Client: My target is the bacterial protease synthase and sporulation negative regulatory protein PAI 1: MASDMSGPTGITIRPCIKGDEQALALVGQATFLEAFAGILDGADVIAHCQRQHDAQLYRDWLALPAMRLWLAEAMPGGAPVGYLVLSPASLPVADPRPDDLEIKRIYLLHRFQGRRVGQRLMQAALSQARAGGAGRVLLGVYAENHDALAFYVRCGFAQVGRRTFRVGRTDYQDVILGMTL

My starting design is a 69-residue minibinder: QEFSEKEIEEAKEKLAKLFKQLPLSRRSSRKVRNRIKRKIRKLMKEYNLTLEDISPIIEFFFGNGAGVD

This is the structural model for those sequences.
Amino acid sequence: MASDMSGPTGITIRPCIKGDEQALALVGQATFLEAFAGILDGADVIAHCQRQHDAQLYRDWLALPAMRLWLAEAMPGGAPVGYLVLSPASLPVADPRPDDLEIKRIYLLHRFQGRRVGQRLMQAALSQARAGGAGRVLLGVYAENHDALAFYVRCGFAQVGRRTFRVGRTDYQDVILGMTL
Amino acid sequence: QEFSEKEIEEAKEKLAKLFKQLPLSRRSSRKVRNRIKRKIRKLMKEYNLTLEDISPIIEFFFGNGAGVD
Repeated sequence: MASDMSGPTGITIRPCIKGDEQALALVGQATFLEAFAGILDGADVIAHCQRQHDAQLYRDWLALPAMRLWLAEAMPGGAPVGYLVLSPASLPVADPRPDDLEIKRIYLLHRFQGRRVGQRLMQAALSQARAGGAGRVLLGVYAENHDALAFYVRCGFAQVGRRTFRVGRTDYQDVILGMTL
Repeated sequence: QEFSEKEIEEAKEKLAKLFKQLPLSRRSSRKVRNRIKRKIRKLMKEYNLTLEDISPIIEFFFGNGAGVD
């Protein structure tokens, strides 16, 4: 029987604590760069990363009791390869609840997609949200992003609303997905 | 060169259509994806558009749905 060297010890999922801001900044920048290299001007990508994936931003989020963050780490060595940010919800649902939470960010480096790491990140966040007494987790996703929709449905999400985004004369649809905990 | 508000909005409308094609082209050939990327870069350069100018479009198409399993 062939051995499987890629078992569960290849990627570790863990909640973040104070001191993880550099790892979060690194993987946040890496996932943005991977998505937009060759599309946006390089100077713009650099400036965005310095502004929106700065270590101080993640340090500030780690200090907020309402924010929870997770890292996916490649083992051995613990290099950050993905992350999730759970925050209080701000999505426009018809019946908002004061304890609604939102998946603010969930991203993986491309090389690590398709290996159930995203599902494991989601389950860690949902488990903690449930244990903390939250009633519902929400997220917004572009309605025609069928791969993302399929992923969220497999995680247990269902549509609870929708939102329109207008550019010029063209309307685009977001769906708002939710999971009762 | 300066562009009118109408010309900028029309350029943004064209950009949104190109960004829409990117998520759909994830499973398409590398050649098709590269052609779309080049069109985006060309249009942004032509109208002197920065990431800040198109940030809402980027957040809408890329944000919470890109790069998951």

What does the site look like?

Consultant: Every structure and outcome here is a computed prediction, with nothing measured. The target offers a hydrophobic patch around Phe32, Phe36, Ile39 and Leu40, and another around Tyr142, Phe165 and Tyr172, with charged residues nearby. The binder meets the site with three helices, a connecting loop and a tail. Each trial mutates the best binder so far, the parent.

Client: Take E13N, I57F, A66R and G67L. Glu13 in helix 1 forms a salt bridge with target Arg169, and Ile57 in helix 3 rests on target Phe165 and Val167. In the tail, Ala66 grazes target Tyr107, and Gly67's backbone hydrogen-bonds to target Gln113. True or false: this variant would outperform the parent.

Consultant: False, it is predicted to underperform badly, with no reliable placement on the target. Losing the salt bridge may contribute, but the four mutations can't be separated.

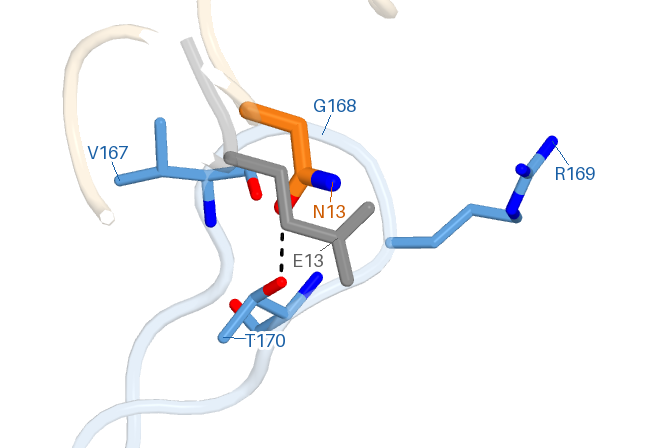
E13N beside target Val167, Gly168, Arg169 and Thr170, with the old side chain gray, the new one orange and target residues blue. In every panel, a dashed line is a polar contact in that particular model; the text counts only contacts that most of the models share.

Client: Leu51 in helix 3 lies against target Phe32, Leu40, Asp44 and His48. How does L51F stack up against the parent?

Consultant: Roughly level in predicted binding, so it isn't kept. Phenylalanine touches the same residues, suggesting there is room for a ring but that leucine already does the job.

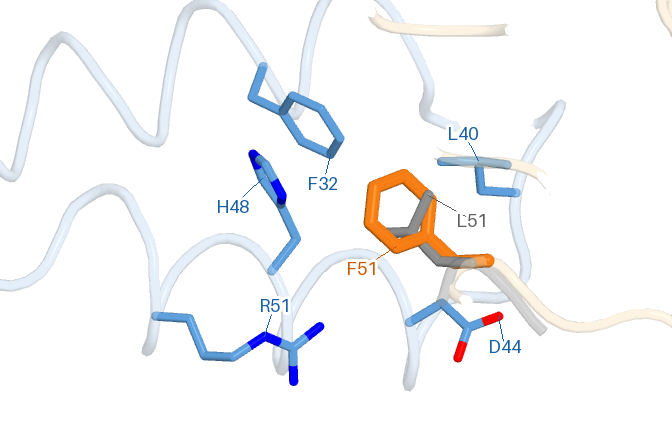
L51F among target Phe32, Leu40, Asp44 and His48.

Client: Lys20 in helix 1 pairs with target Glu144, and Phe62 in helix 3 touches target Phe36. Gly67 bonds to target Gln113, and the terminal Asp69 to the target backbone around Gly114 to Gln119. Would binding be better or worse after K20Y, F62M, G67L and D69Q?

Consultant: Worse, the prediction says, and the binding position is uncertain. Removing two charged side chains with polar partners is a plausible cause.

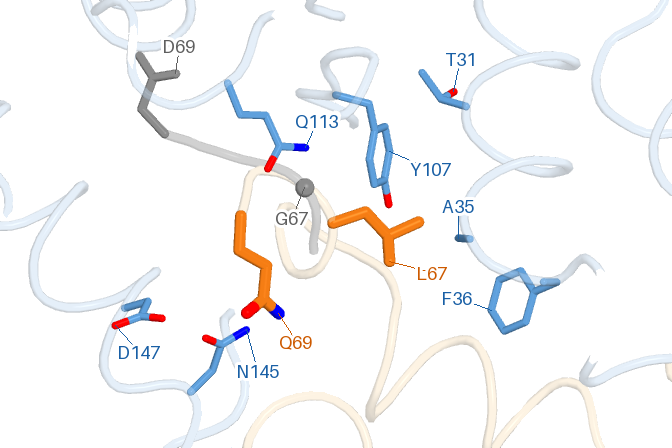
D69Q and G67L, overlaid on the parent's pose, near target Phe36, Tyr107, Gln113 and Asp147.

Client: Should I prioritize F62Y, at that contact with target Phe36?

Consultant: No particular reason to; expected binding is about the same, so Phe62 stays. Tyrosine keeps the ring contact, and its hydroxyl seems to add little.

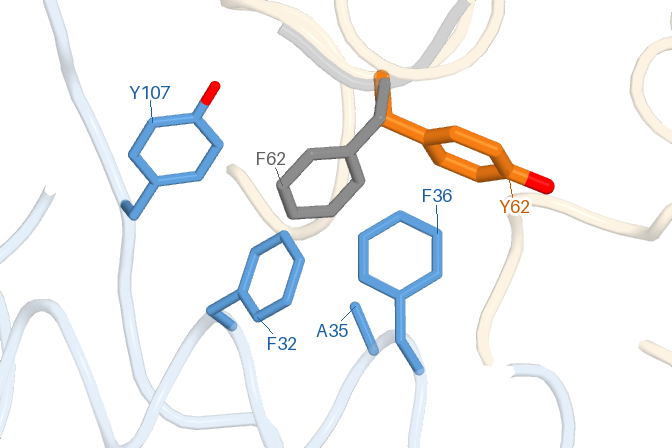
F62Y beside target Phe32, Ala35, Phe36 and Tyr107.

Client: Glu9 in helix 1 brushes target Gly168, and Met44 in helix 2 sits on target Leu40. Ala66 and Gly67 lie by target Tyr107 and Gln113. Is binding worse or better with E9H, M44F, A66Q and G67L?

Consultant: Worse, as modelled. No dependable complex emerges, so contacts can't tell us which mutation is responsible.

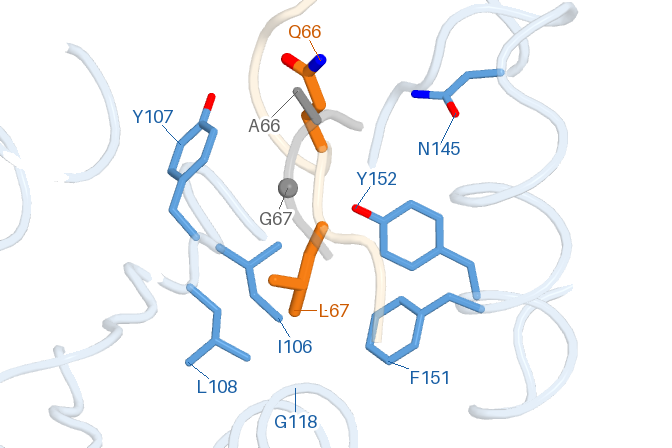
G67L and A66Q near target Ile106, Tyr107, Leu108 and Phe151.

Client: Phe61 in helix 3 nestles against target Tyr142 and Tyr172. Tag F61Y as better, worse or tie.

Consultant: Worse, by a large predicted margin, and the binder has no convincing placement. The only addition is a hydroxyl, so I infer that the ring's tip sits somewhere too tight or too nonpolar for it.

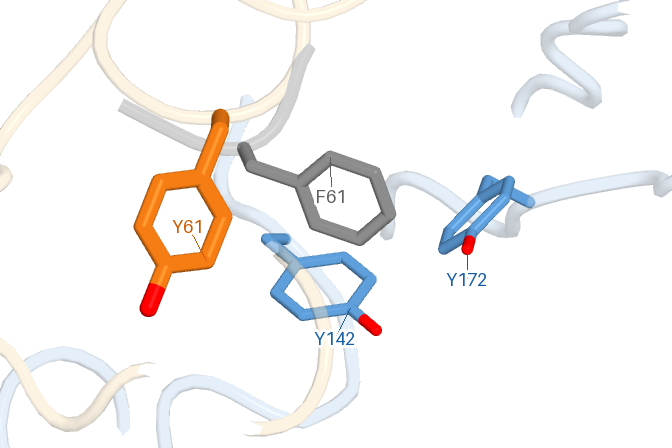
F61Y with target Tyr142 and Tyr172.

Client: Lys37 in helix 2 leans on target Ile39. True or false: K37E would outperform the parent.

Consultant: True, it is predicted to, and it becomes the parent. Glu37 still touches target Ile39, while binder Arg41 gains a hydrogen bond to the backbone of target Gly38. The glutamate, one helical turn from Arg41, may help position it.

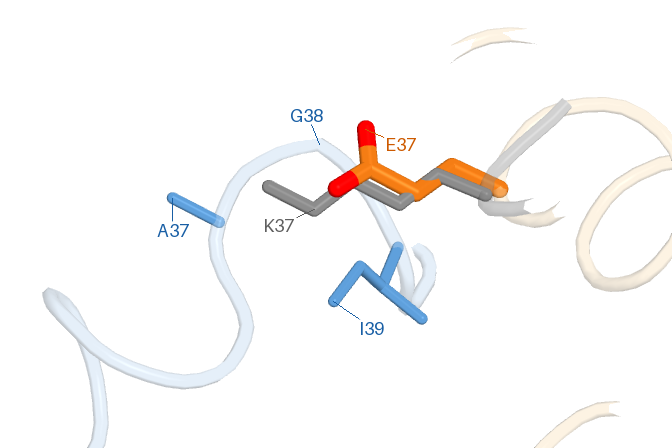
K37E beside target Ala37, Gly38 and Ile39.

Client: Ile58 in helix 3 contacts target Phe36. How does I58F compare with this new parent?

Consultant: Roughly level in the prediction, so it isn't adopted. The ring also reaches target Phe32 and Leu40, but binder Glu13 loses contacts with target Val167 and Thr170. The gains and losses may cancel.

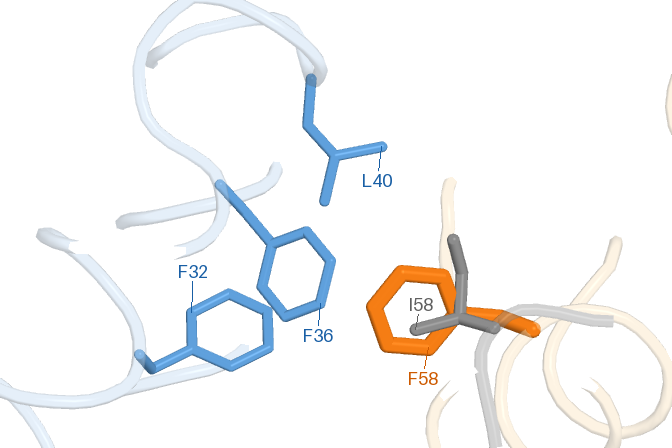
I58F with target Phe32, Phe36 and Leu40.

Client: Glu37 touches target Ile39, and Phe60 in helix 3 sits among target Tyr142, Phe165 and Tyr172. In the tail, Asn64 and Asp69 hydrogen-bond to the target backbone. Should I prioritize E37L, F60V, N64V and D69W together?

Consultant: No, deprioritize them; predicted binding falls sharply, and the complex is poorly defined. Valine probably can't fill the ring's space, and the tail loses side chains suited to those hydrogen bonds, though no single cause is isolated.

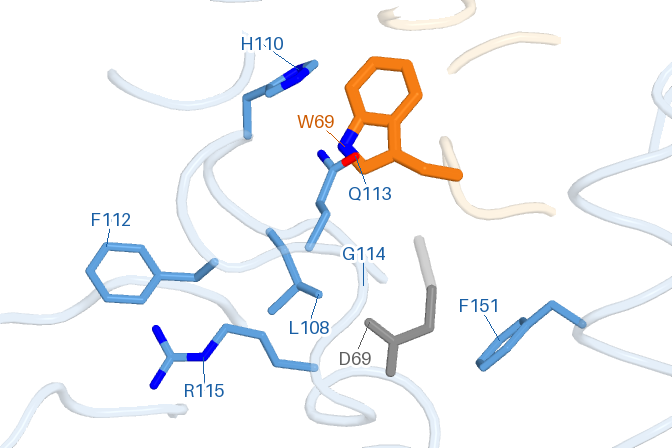
D69W, overlaid on the parent's pose, near target Gln113, Gly114, Arg115 and Phe151.

Client: Lys17 in helix 1 skims target Thr170 and Tyr172. In helix 3, Glu52 just reaches target Arg51 and Pro56 rests on target Phe165. Asn64 bonds to the backbone of target Ile103. Is binding worse or better with K17F, E52D, P56F and N64V?

Consultant: Far worse, as computed, with no trustworthy structure. This trial and the previous one share N64V, which makes it a suspect without proving anything.

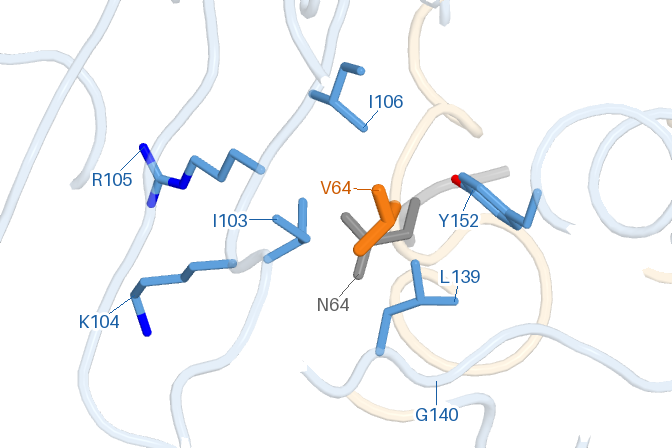
N64V near target Ile103, Lys104, Gly140 and Tyr152.

Client: Arg26, in the loop after helix 1, has no lasting target contact in this parent. Is R26K better, worse or a tie?

Consultant: A predicted tie, so Arg26 stays. Lysine touches target His110, but a swap that preserves charge at a loosely engaged position probably matters little.

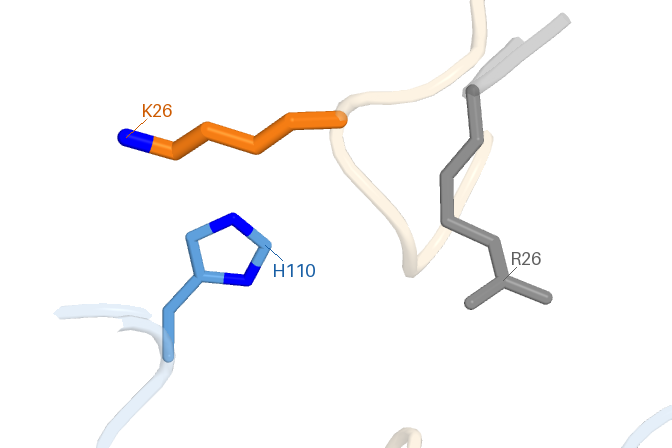
R26K beside target His110, with the parent overlaid on the new pose.

Client: Ile40 in helix 2 presses on target Ile39, and loop residue Thr50 grazes target Asp44. Gly67 bonds to target Gln113, and Val68 touches target Ile106 and Phe151. True or false: I40W, T50R, G67Q and V68F would beat the parent.

Consultant: False, they are expected to fall far short, and the binder can't be placed with confidence. Every mutation adds bulk, so crowding is one possible explanation.

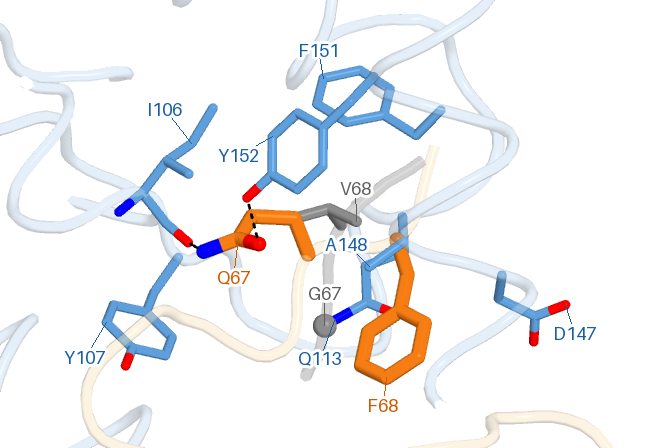
V68F and G67Q near target Ile106, Tyr107, Gln113 and Phe151.

Client: In helix 1, Leu22 touches target Ile39 and Pro23 has no steady partner. In helix 3, Leu51 lies against target Leu40 and His48, while Ser55 lacks a stable contact. How do L22Y, P23Q, L51F and S55E stack up?

Consultant: Ahead of the parent in predicted binding, so all four carry forward. Gln23 hydrogen-bonds to target Asn145, Glu55 forms a salt bridge with target Arg51, and binder Arg26 gains a bond to target Gln113. Tyr22 and Phe51 keep their predecessors' contacts. Since L51F alone ties in an earlier trial, the new polar contacts are the likelier explanation.

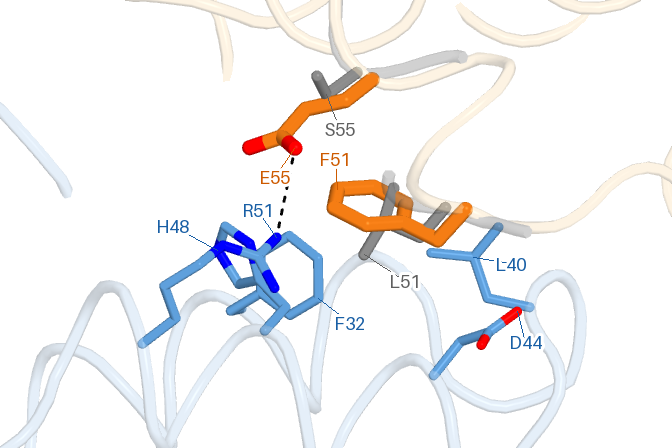
L51F and S55E with target Phe32, Leu40, Asp44, His48 and Arg51.

Client: Glu10 in helix 1 has no steady contact, and Ile58 touches target Phe36. Ala66 only brushes target Ile106 and Tyr107, as Gly67 now does target Leu108 and Gln113. Would binding be better or worse after E10D, I58F, A66Y and G67L?

Consultant: Better, by prediction, and this becomes the parent. Phe58 spans target Phe32, Phe36 and Leu40, Tyr66 joins it on Phe36, and Leu67 meets target Tyr107. Asp10 stays unengaged. Fuller hydrophobic coverage may outweigh the losses, which include binder Gln23's hydrogen bond. I58F only ties by itself, and G67L also appears in losing combinations, so context seems to matter.

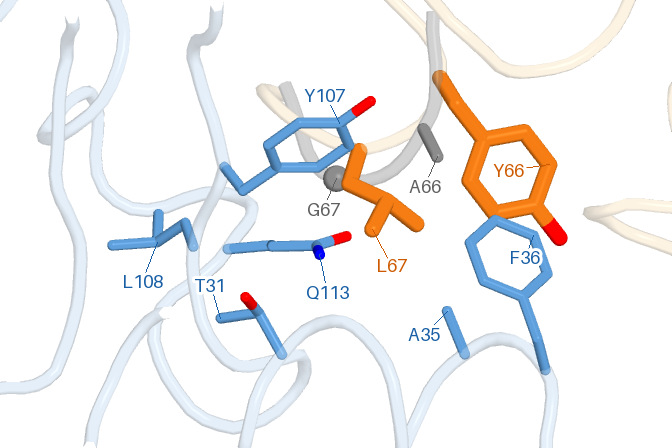
G67L and A66Y near target Phe36, Tyr107, Leu108 and Gln113.

Client: Phe60 and Phe61 both contact target Tyr142 and Tyr172. In the tail, Gly63's backbone bonds to target Tyr107, which Leu67 also touches. Should I prioritize F60Y, F61H, G63R and L67I?

Consultant: No; predicted binding drops steeply. Tyr60 and His61 keep their neighbours, Tyr60 adds a bond to the backbone of target Gln173, and Ile67 shifts toward target Ile106 and Phe151. Arg63, however, loses glycine's bond and sits near target Arg163. Charge repulsion could hurt, as could a more polar ring at 61, which would fit F61Y.

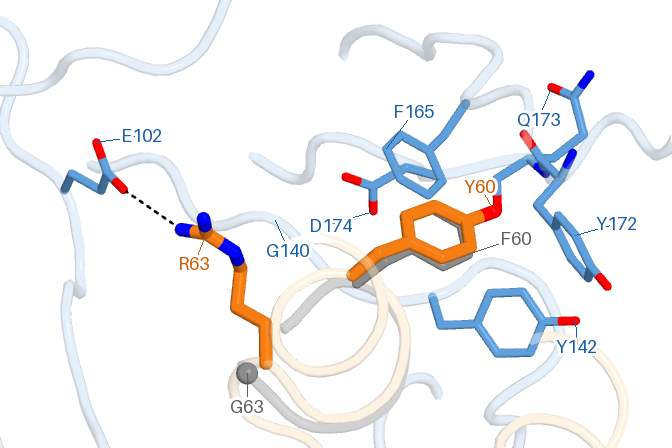
F60Y and G63R near target Glu102, Tyr142, Phe165, Tyr172 and Gln173.

Client: Gln23 still rests against target Asn145. Tag the reversion Q23P as better, worse or tie.

Consultant: Worse in the prediction, so Gln23 stays. Proline makes no steady contact, and salt bridges from binder Glu13 to target Arg169 and from binder Arg27 to target Asp147 disappear. This isolates glutamine's advantage here. Proline lacks a backbone NH and may also distort the end of helix 1.

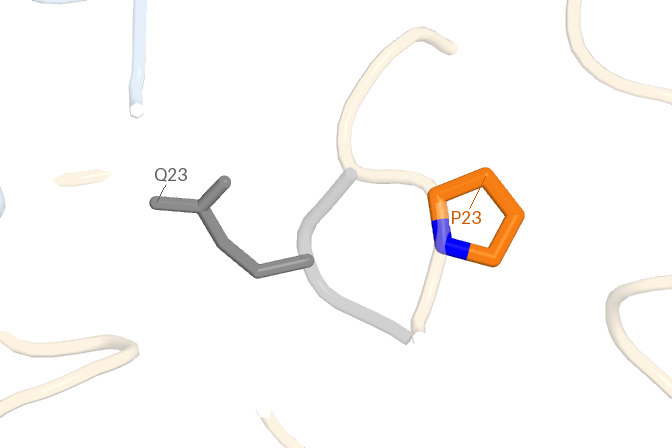
Q23P, with the parent overlaid on the new pose and no target residue close enough to show.

Client: Which design comes out best overall?

Consultant: The one carrying E10D, L22Y, P23Q, K37E, L51F, S55E, I58F, A66Y and G67L. It has a confidently modelled interface and is predicted to bind far better than the start: QEFSEKEIEDAKEKLAKLFKQYQLSRRSSRKVRNRIERKIRKLMKEYNLTFEDIEPIFEFFFGNGYLVD

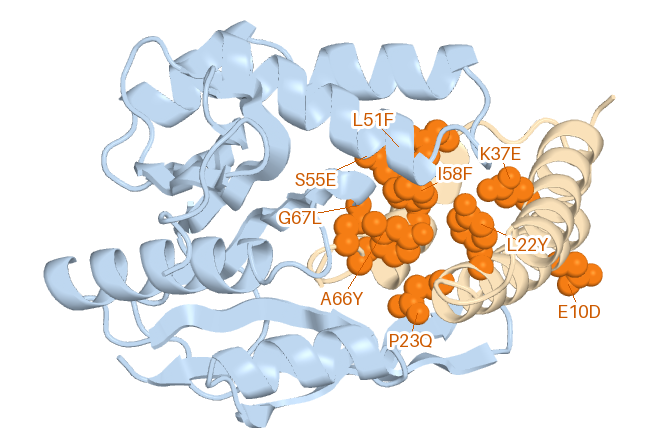
The final complex, with the target pale blue, the binder pale orange and side chains that differ from the start as orange spheres.

Client: So what does this target want from a binder?

Consultant: The predictions favor a hydrophobic, largely aromatic face on helix 3. Binder Ile57, Phe60 and Phe61 cover the target's Tyr142, Phe165 and Tyr172 patch. Binder Phe51, Phe58 and Phe62, with Tyr66 from the tail, cover the patch around target Phe36 and Leu40. That side seems more forgiving, accepting leucine at 51, isoleucine at 58 or tyrosine at 62 in earlier designs.

Around this core, they favor glutamate over lysine at binder position 37 and glutamine over proline at 23, each supported by a single mutation. With less direct evidence, they favor charge pairs from binder Glu13, Lys20, Arg27 and Glu55 to target Arg169, Glu144, Asp147 and Arg51 respectively, and keeping Asn64 and Asp69 in the tail.

They argue most clearly against tyrosine at binder position 61. Shrinking Phe60, placing a positive charge at 63, and adding bulk at 40 and 68 also look risky, though those warnings come only from combined mutations.